# Designing a minibinder for an Arm DNA-binding domain

The target is an Arm DNA-binding domain-containing protein from Acetobacteraceae.

Target sequence: MHPVEEAIPRISKRIIATLQPAEKDYIVSDDQVAGFALRVWPSGRMSYVVHYRSNGRFRRYTIGHHGPWTADKACDEAIKILAQRSGRAHPTPGRSFPSACGG

Starting binder: SRRERIEREQDEFFARTFRKVVKKALDSGFTERSARRIANNIAVQVYYWATGDEDEGEERSLSPEATRSIDEVVDELIDLMFKLYREWRRRR

Computed backbone of the complex, before any changes:
């Protein structure tokens, strides 16, 4: 018996191909880098974003559009941005923050 | 201060949304790990809908009307995310 399949996968070209636009924009988070996500617009356009907390507020920074940016490049950029801008005032259980995007 | 109150209201809204989605995902057969990731996605998204859709966000207090409108949409987001997650499991 195989265990139940793991949670939301990391953002990849294959996963991106399954995404469908909706009436409102939505995000799909990355399994590896907390805060790294892909924003899907109703038009079908997609942007890589990073969410973080600064001065007690949630913030969103747009890295770039999917196409000119690849998932791997955007993930590496997200790690850099999170290292510079994360304003977490207290530890959060279950957090994941790799030094680079691997796997 | 006004900033501290707004921040507390925002934290409360995020936590409430997060807990609601975790429960729904667990009831739908997702693992706890998956449920937390789905809940984080939805809570972050609805938080930005309630406070504005900006890259470097402006501080904004949540209104009761905005909160109720967002609650109605949250179920649609939950359904969408469950659909996507099931699709991803089939594809590997």
């Amino acid at each position: 018996m195989h265990p139940v399949e793991e949670a939301i996968p990391r953002i990849s070209k294959r996963i991106i191909a399954t995404l469908q636009p909706a009436e409102k924009d939505y995000i799909v988070s990355d399994d590896q880098v907390a805060g790294f996500a892909l924003r899907v617009w109703p038009s079908g356009r997609m942007s890589y974003v990073v969410h973080y907390r600064s001065n007690g507020r949630f913030r969103r920074y747009t890295i770039g559009h999917h196409g000119p940016w690849t998932a791997d490049k955007a993930c590496d950029e997200a790690i850099k941005i999170l290292a510079q801008r994360s304003g977490r005032a207290h530890p959060t259980p279950g957090r994941s923050f790799p030094s680079a995007c691997g796997g | 201060s006004r900033r501290e109150r707004i921040e507390r209201e925002q934290d409360e809204f995020f936590a409430r949304t997060f807990r609601k989605v975790v429960k729904k995902a667990l009831d739908s057969g997702f693992t706890e790990r998956s449920a937390r990731r789905i809940a984080n996605n939805i809570a972050v998204q609805v938080y930005y809908w309630a406070t504005g859709d900006e890259d470097e966000g402006e501080e904004r207090s949540l209104s009761p009307e905005a909160t109720r409108s967002i609650d109605e949409v949250v179920d649609e987001l939950i359904d969408l995310m469950f659909k996507l997650y099931r699709e991803w499991r089939r594809r590997r």

Nothing here is measured in a laboratory: every structure and every outcome is a computed prediction.

## The central helix and its neighbours

Does replacing the binder's Gln45 with Asn leave predicted affinity intact? Yes, it stays about the same. In the second, central helix, Gln45 hydrogen-bonds to the target's Asp25 and lies against Tyr26 and Ile27. The shorter Asn still touches Tyr26 and Ile27 but bonds to the Ile27 backbone instead, which may offset the loss. The starting design remains the incumbent, the best so far.

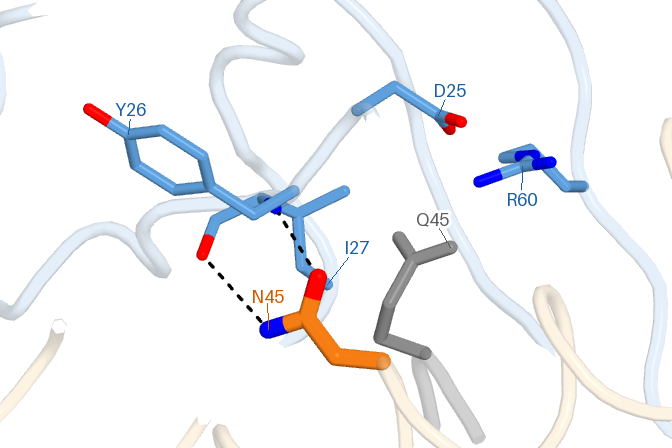
Gln45 to Asn near the target's Asp25, Tyr26 and Ile27, with the old side chain gray, the new one orange and target residues blue. These views use one predicted model apiece and draw its polar contacts as dashes; the text counts only contacts that most of the models share.

Do Tyr48 to Met, Leu77 to Ala and Leu84 to Met together hurt binding? Yes, predicted binding suffers, and the mutant cannot be placed reliably on the target. In the incumbent, Tyr48 of the central helix rests on the target's Phe58 and Arg60 and hydrogen-bonds to their strand's backbone. On the third helix, Leu77 grazes the target's Tyr26 and Leu84 meets Leu19. Losing the aromatic ring may matter, but no replacement can be singled out.

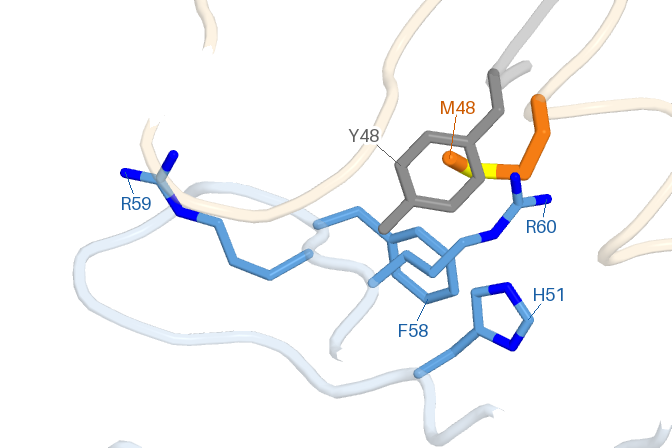
Tyr48 to Met beside the target's His51, Phe58, Arg59 and Arg60.

Which way does binding move with Arg33 to Asp, Lys83 to Tyr and Tyr85 to Phe? Downward, in the prediction, leaving no trustworthy bound structure. Arg33, in the central helix, lightly touches the target's Glu6 and Asp31, so an Asp there could be repelled. On the third helix, Tyr85 leans on the target's Ile8, while Lys83 has no lasting partner. Their separate effects are unknown.

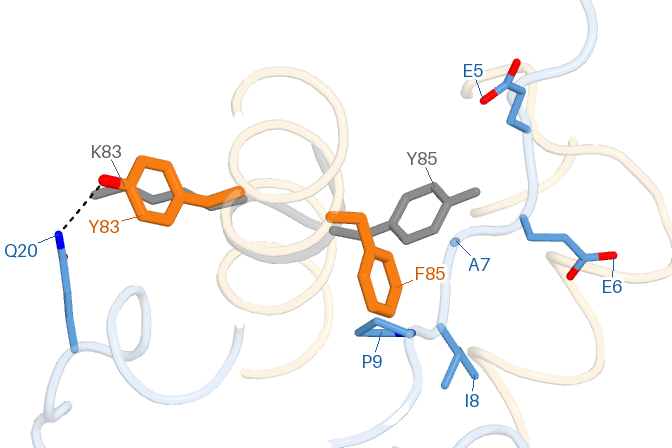
Tyr85 to Phe and Lys83 to Tyr, with the target's Glu5 through Pro9 and Gln20.

Is the mutant with Phe14 to Leu, Arg33 to Ala and Ser34 to Arg an improvement or a regression? A predicted regression, and its position on the target is uncertain. Phe14, in the first helix, sits against the target's Phe58, while Arg33 and Ser34 skim the loop around the target's Glu6. Giving up an aromatic pairing or crowding that loop could each be costly. The starting design stays.

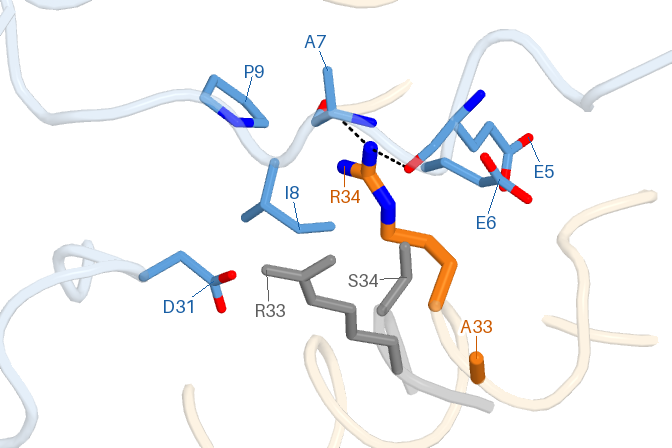
Ser34 to Arg and Arg33 to Ala near the target's Glu6, Ile8 and Asp31.

## The chain ends and the strand-facing surface

Is Arg3 to Glu an upgrade or a downgrade? Neither: it is predicted to be a sideways move. Arg3, early in the first helix, lies close to the target's Arg57, another positive charge. Glu removes that pairing and just brushes Asn55 and Gly56, while the binder's Glu7 and Glu59 gain salt bridges to the target's Arg53 and Arg45. These favorable-looking changes bring no clear benefit, and the incumbent is unchanged.

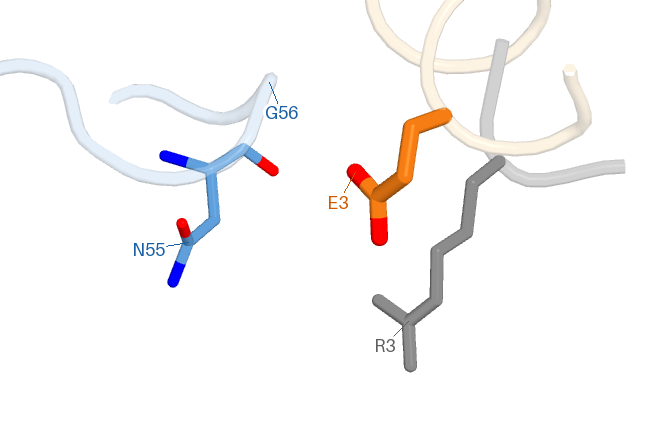
Arg3 to Glu near the target's Asn55 and Gly56, with the old binder laid onto the new pose.

Is binding impaired by Asn41 to His together with Tyr48 to Trp? Yes, modelled binding is impaired, and no dependable complex emerges. Both positions are on the central helix, where Asn41 fits against the target's Ile27 and Ser29, and Tyr48 against Phe58 and Arg60. Both new side chains are bulkier, so crowding is plausible, though either could be responsible.

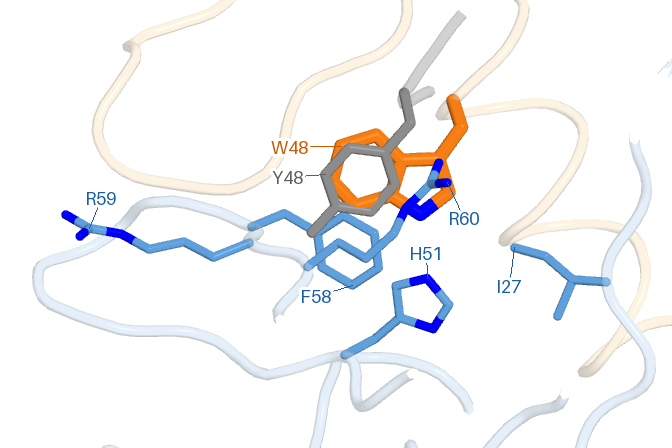
Tyr48 to Trp among the target's Ile27, His51, Phe58, Arg59 and Arg60.

Does affinity hold up under Arg3 to Glu, Leu84 to Val and Arg92 to Gln? It does more than that: predicted affinity rises. The binder shifts on the target. Val84 meets the target's Tyr26, where Leu touched Leu19, and the terminal residue 92 trades a faint contact with Glu5 for one with Thr18. Glu3 again avoids Arg57, and the binder's Gln10 gains hydrogen bonds to the target's Arg53 and the Phe58 backbone, although the central helix sheds some contacts.

Since Glu3 alone makes little difference, the gain probably needs at least one of the other replacements. All three enter the new incumbent.

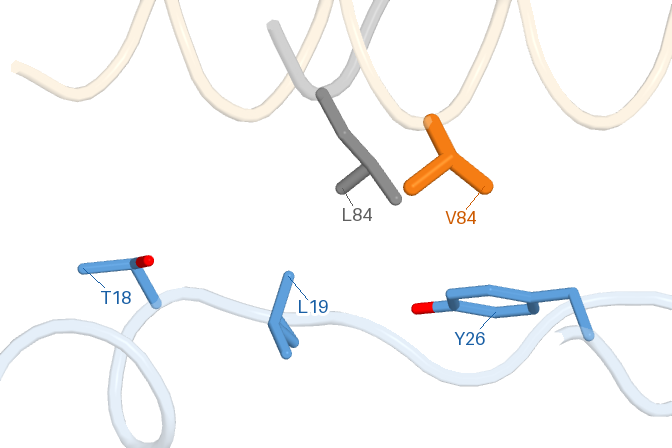
Leu84 to Val beside the target's Thr18, Leu19 and Tyr26.

## Charged and polar contacts

Do Asp11 to Gln and Glu76 to Gln hurt binding? Yes, the predicted loss is large, and the mutant has no convincing docked position. In the incumbent, Asp11 of the first helix forms salt bridges with the target's Arg53 and Arg88, and Glu76 of the third helix forms one with Lys24. Neutral Gln can make none of these, so weakening both sites at once is a likely explanation.

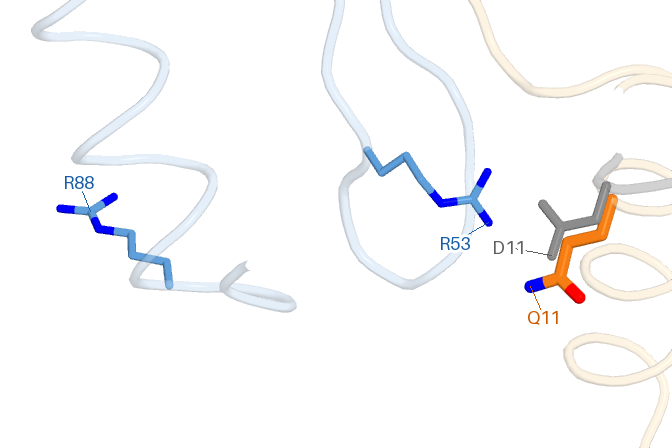
Asp11 to Gln with the target's Arg53 and Arg88.

In which direction does Ser34 to Glu move binding? Downward, by prediction. Ser34, in the central helix, hydrogen-bonds to the backbone of the target's Glu6. Glu keeps that bond but presses against Glu5 and Glu6, putting acid next to acid. Elsewhere, the binder's Gln10 loses its hydrogen bonds and Trp88 loses touch with the target's Ala7. These changes may account for the decline, and Ser stays for now.

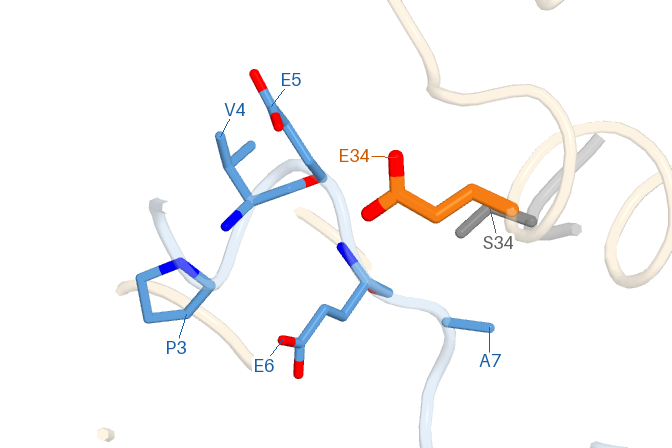
Ser34 to Glu along the target's loop from Pro3 to Ala7.

Is Asp11 to Gln by itself an improvement or a regression? A computed regression, though milder than when paired with Gln76. The salt bridges to the target's Arg53 and Arg88 give way to a glancing contact with Arg53, and the binder's Asn41 also loosens its hold on Ile27 and Ser29. This mutant isolates Asp11 and suggests that its negative charge is useful, so the incumbent keeps it.

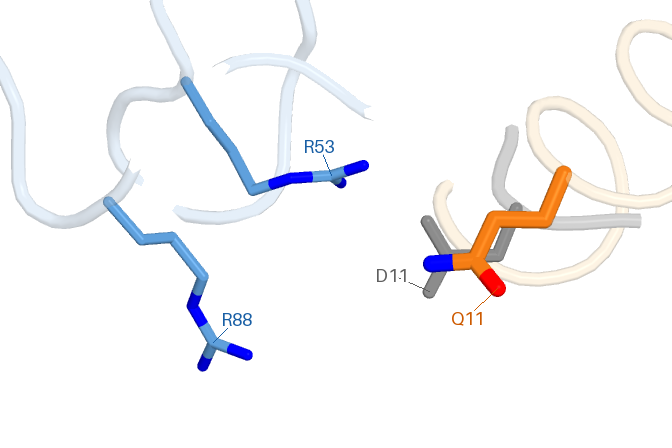
Asp11 to Gln, made alone, near the target's Arg53 and Arg88.

Is Ser34 to Glu combined with Asn41 to Asp an upgrade or a downgrade? A predicted upgrade. Glu34 now lies along the target's Glu6, Ala7 and Ile8 and bonds to the Ala7 backbone, while the binder's Arg33 gains a salt bridge to Glu6. Asp41 gives up Asn's bond to the Ile27 backbone but still touches Ile27 and bonds to both the backbone and side chain of Ser29, whose donors suit a carboxylate.

Glu34 alone is unfavorable, so Asp41 appears to make the difference, either by itself or by helping Glu34 settle differently. Both are carried forward.

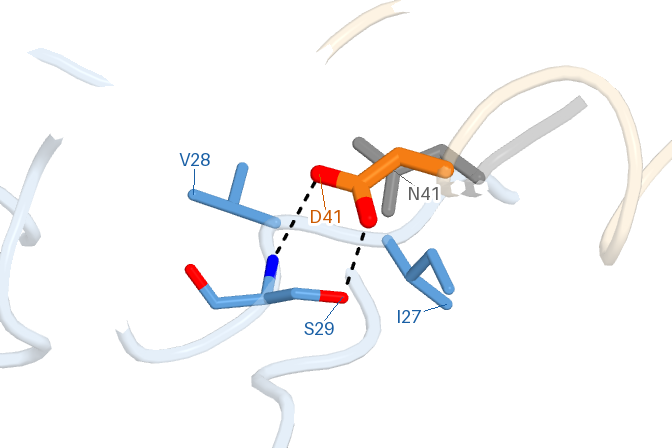
Asn41 to Asp against the target's Ile27, Val28 and Ser29.

## Contacts with the target's aromatic rings

Is binding impaired by Tyr48 to Phe? Not at all; it is predicted to be enhanced. Tyr48 nestles among the target's His51, Phe58 and Arg60 and hydrogen-bonds to the Arg60 backbone. Phe loses that bond, keeps the same neighbours and adds Arg59. The hydroxyl thus seems dispensable, and a plain ring may sit more comfortably here. That reading fits the setbacks with Met and Trp, although those mutants carry other replacements. Phe48 joins the incumbent.

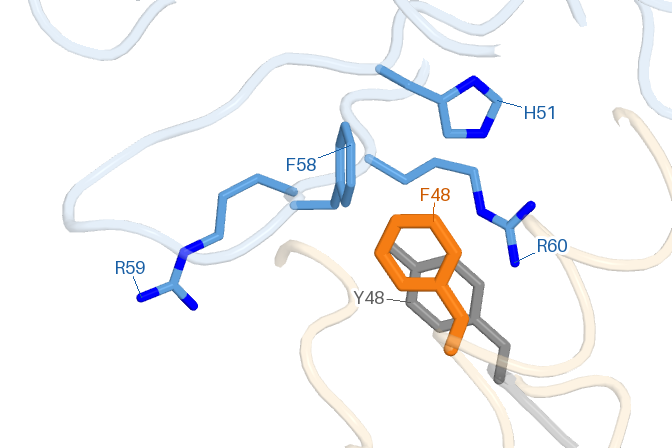
Tyr48 to Phe among the target's His51, Phe58, Arg59 and Arg60.

Does Leu80 to Ile leave affinity intact? Computed affinity actually increases. On the third helix, Leu80 touches the target's Ala22, Lys24 and Tyr26, whereas Ile keeps only Ala22 and Tyr26. The binder's Glu34 and Arg37 gain contact with the target's Ile8, and Trp88 with Leu19, while Glu76 loses its salt bridge to Lys24. The local contacts do not explain the gain, though the different branching may seat the binder better. Ile80 is kept.

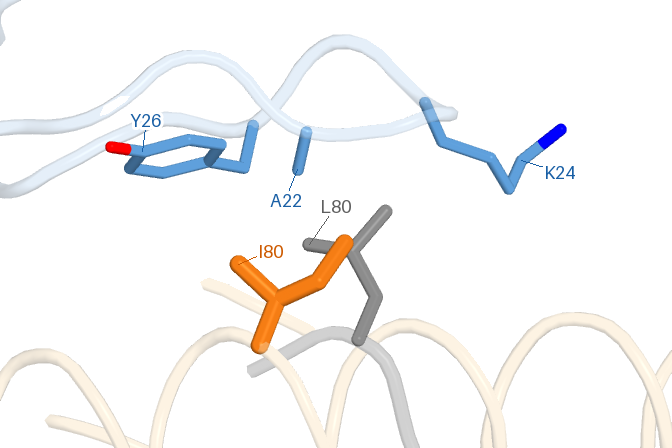
Leu80 to Ile beside the target's Ala22, Lys24 and Tyr26.

## The binder's loop and outer helices

Does Asp53 to Val hurt binding? No, predicted binding is essentially unchanged. In the starting design, this loop residue forms salt bridges with the target's Arg39 and Arg60, but in the incumbent it only skirts Arg57. Val makes no persistent contact, and there seems to be little left to lose. The incumbent keeps Asp.

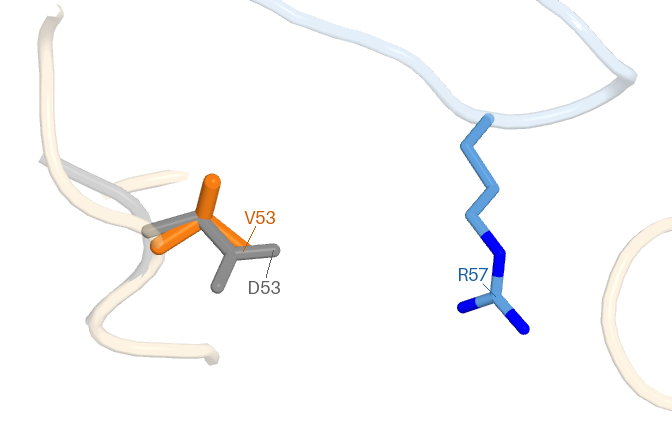
Asp53 to Val near the target's Arg57.

Which way does Glu76 to Gln alone shift binding? Neither way, in the prediction. Glu76 no longer pairs with the target's Lys24 and instead sits near the like-charged Glu23. Gln removes that repulsion and rests against Lys24, without enough benefit to be adopted. This says little about its role in the earlier mutant with Gln11, where there is still a salt bridge to break.

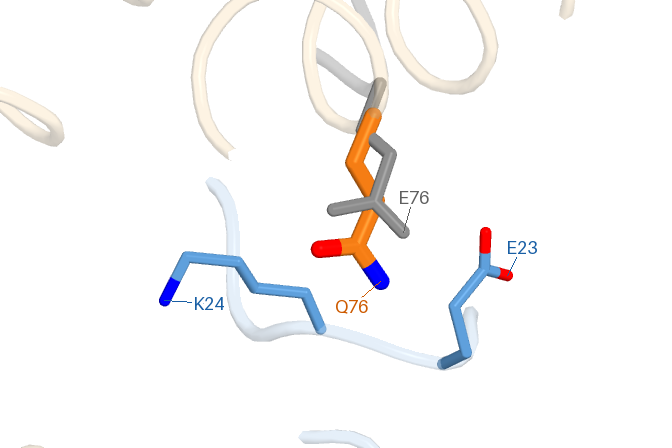
Glu76 to Gln beside the target's Glu23 and Lys24.

Is Gln92 to Lys an improvement or a regression? Neither; it is expected to perform on par. Gln92, at the binder's tip, hovers by the target's Glu6 and Ala7. Lys makes firmer contact with Ala7, and the binder's Trp49 picks up Lys24. A chain end is often mobile, which may limit the value of its contacts. Gln stays.

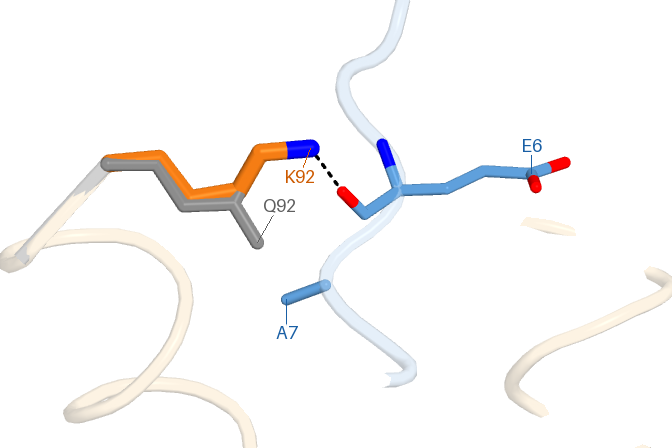
Gln92 to Lys near the target's Glu6 and Ala7.

Is Gln10 to Ile an upgrade or a downgrade? The prediction shows neither. Although Gln10 hydrogen-bonds to the target in earlier incumbents, this first-helix residue now only brushes Arg53, Gly56, Arg57 and Phe58. Ile does the same, so polarity seems unimportant in this arrangement, and the replacement is set aside.

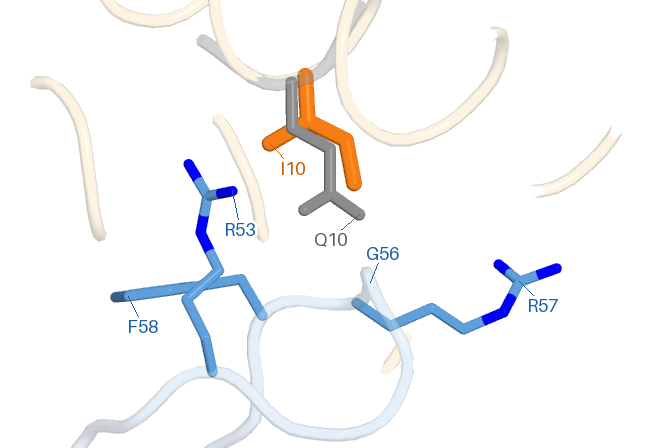
Gln10 to Ile facing the target's Arg53, Gly56, Arg57 and Phe58.

Is binding impaired by Ile6 to Leu? No, modelled binding is preserved. Ile6, in the first helix, makes slight contact with the target's Gly56 and Arg57, and Leu only with Gly56. Exchanging similar hydrophobic side chains so far from close contact probably changes little, and the incumbent stands.

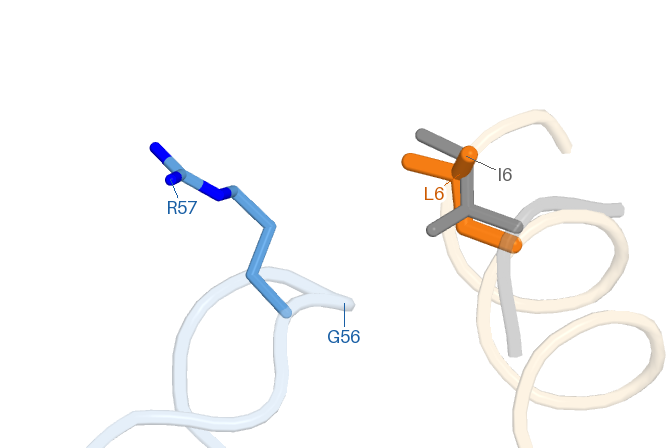
Ile6 to Leu near the target's Gly56 and Arg57.

## What the target wants from a binder

The best design overall carries Arg3 to Glu, Ser34 to Glu, Asn41 to Asp, Tyr48 to Phe, Leu80 to Ile, Leu84 to Val and Arg92 to Gln. Its predicted binding is far better than the starting design's, and its interface is modelled with confidence.

Final binder: SREERIEREQDEFFARTFRKVVKKALDSGFTEREARRIANDIAVQVYFWATGDEDEGEERSLSPEATRSIDEVVDELIDIMFKVYREWRRRQ

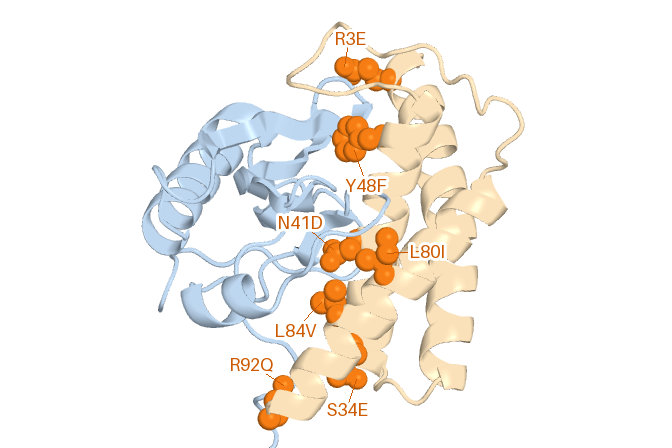
The final complex, with the target pale blue, the binder pale orange and side chains that differ from the start as orange spheres.

The predictions favor hydrophobic cover for the target's exposed rings. The binder's Phe14, Tyr47 and Phe48 gather around the target's Phe58, with Phe preferred to Tyr at 48. Leu77, Ile80, Met81 and Val84 surround the target's Tyr26, with Ile preferred to Leu at 80. The binder's Tyr85 meets the target's Ile8, and Trp88 spans Pro9, Ile15, Leu19 and Val28, although neither is tested alone.

They also favor well-placed polar partners: an acid at binder position 11 for the target's Arg53, Asp41 for Ser29 in the company of Glu34, and an amide at 45 beside Tyr26 and Ile27. The binder's Arg33 and Arg37 pair with the target's Asp31. Positions 6, 10, 53, 76 and 92 tolerate the replacements tried on the final design.

The predictions argue against neutralizing Asp11, especially along with an acid that pairs with the target's Lys24, and against introducing Glu34 without Asp41. Met or Trp at 48, His at 41 and the loss of Phe14 or Arg33 call for caution, though that evidence comes only from mutants with several replacements.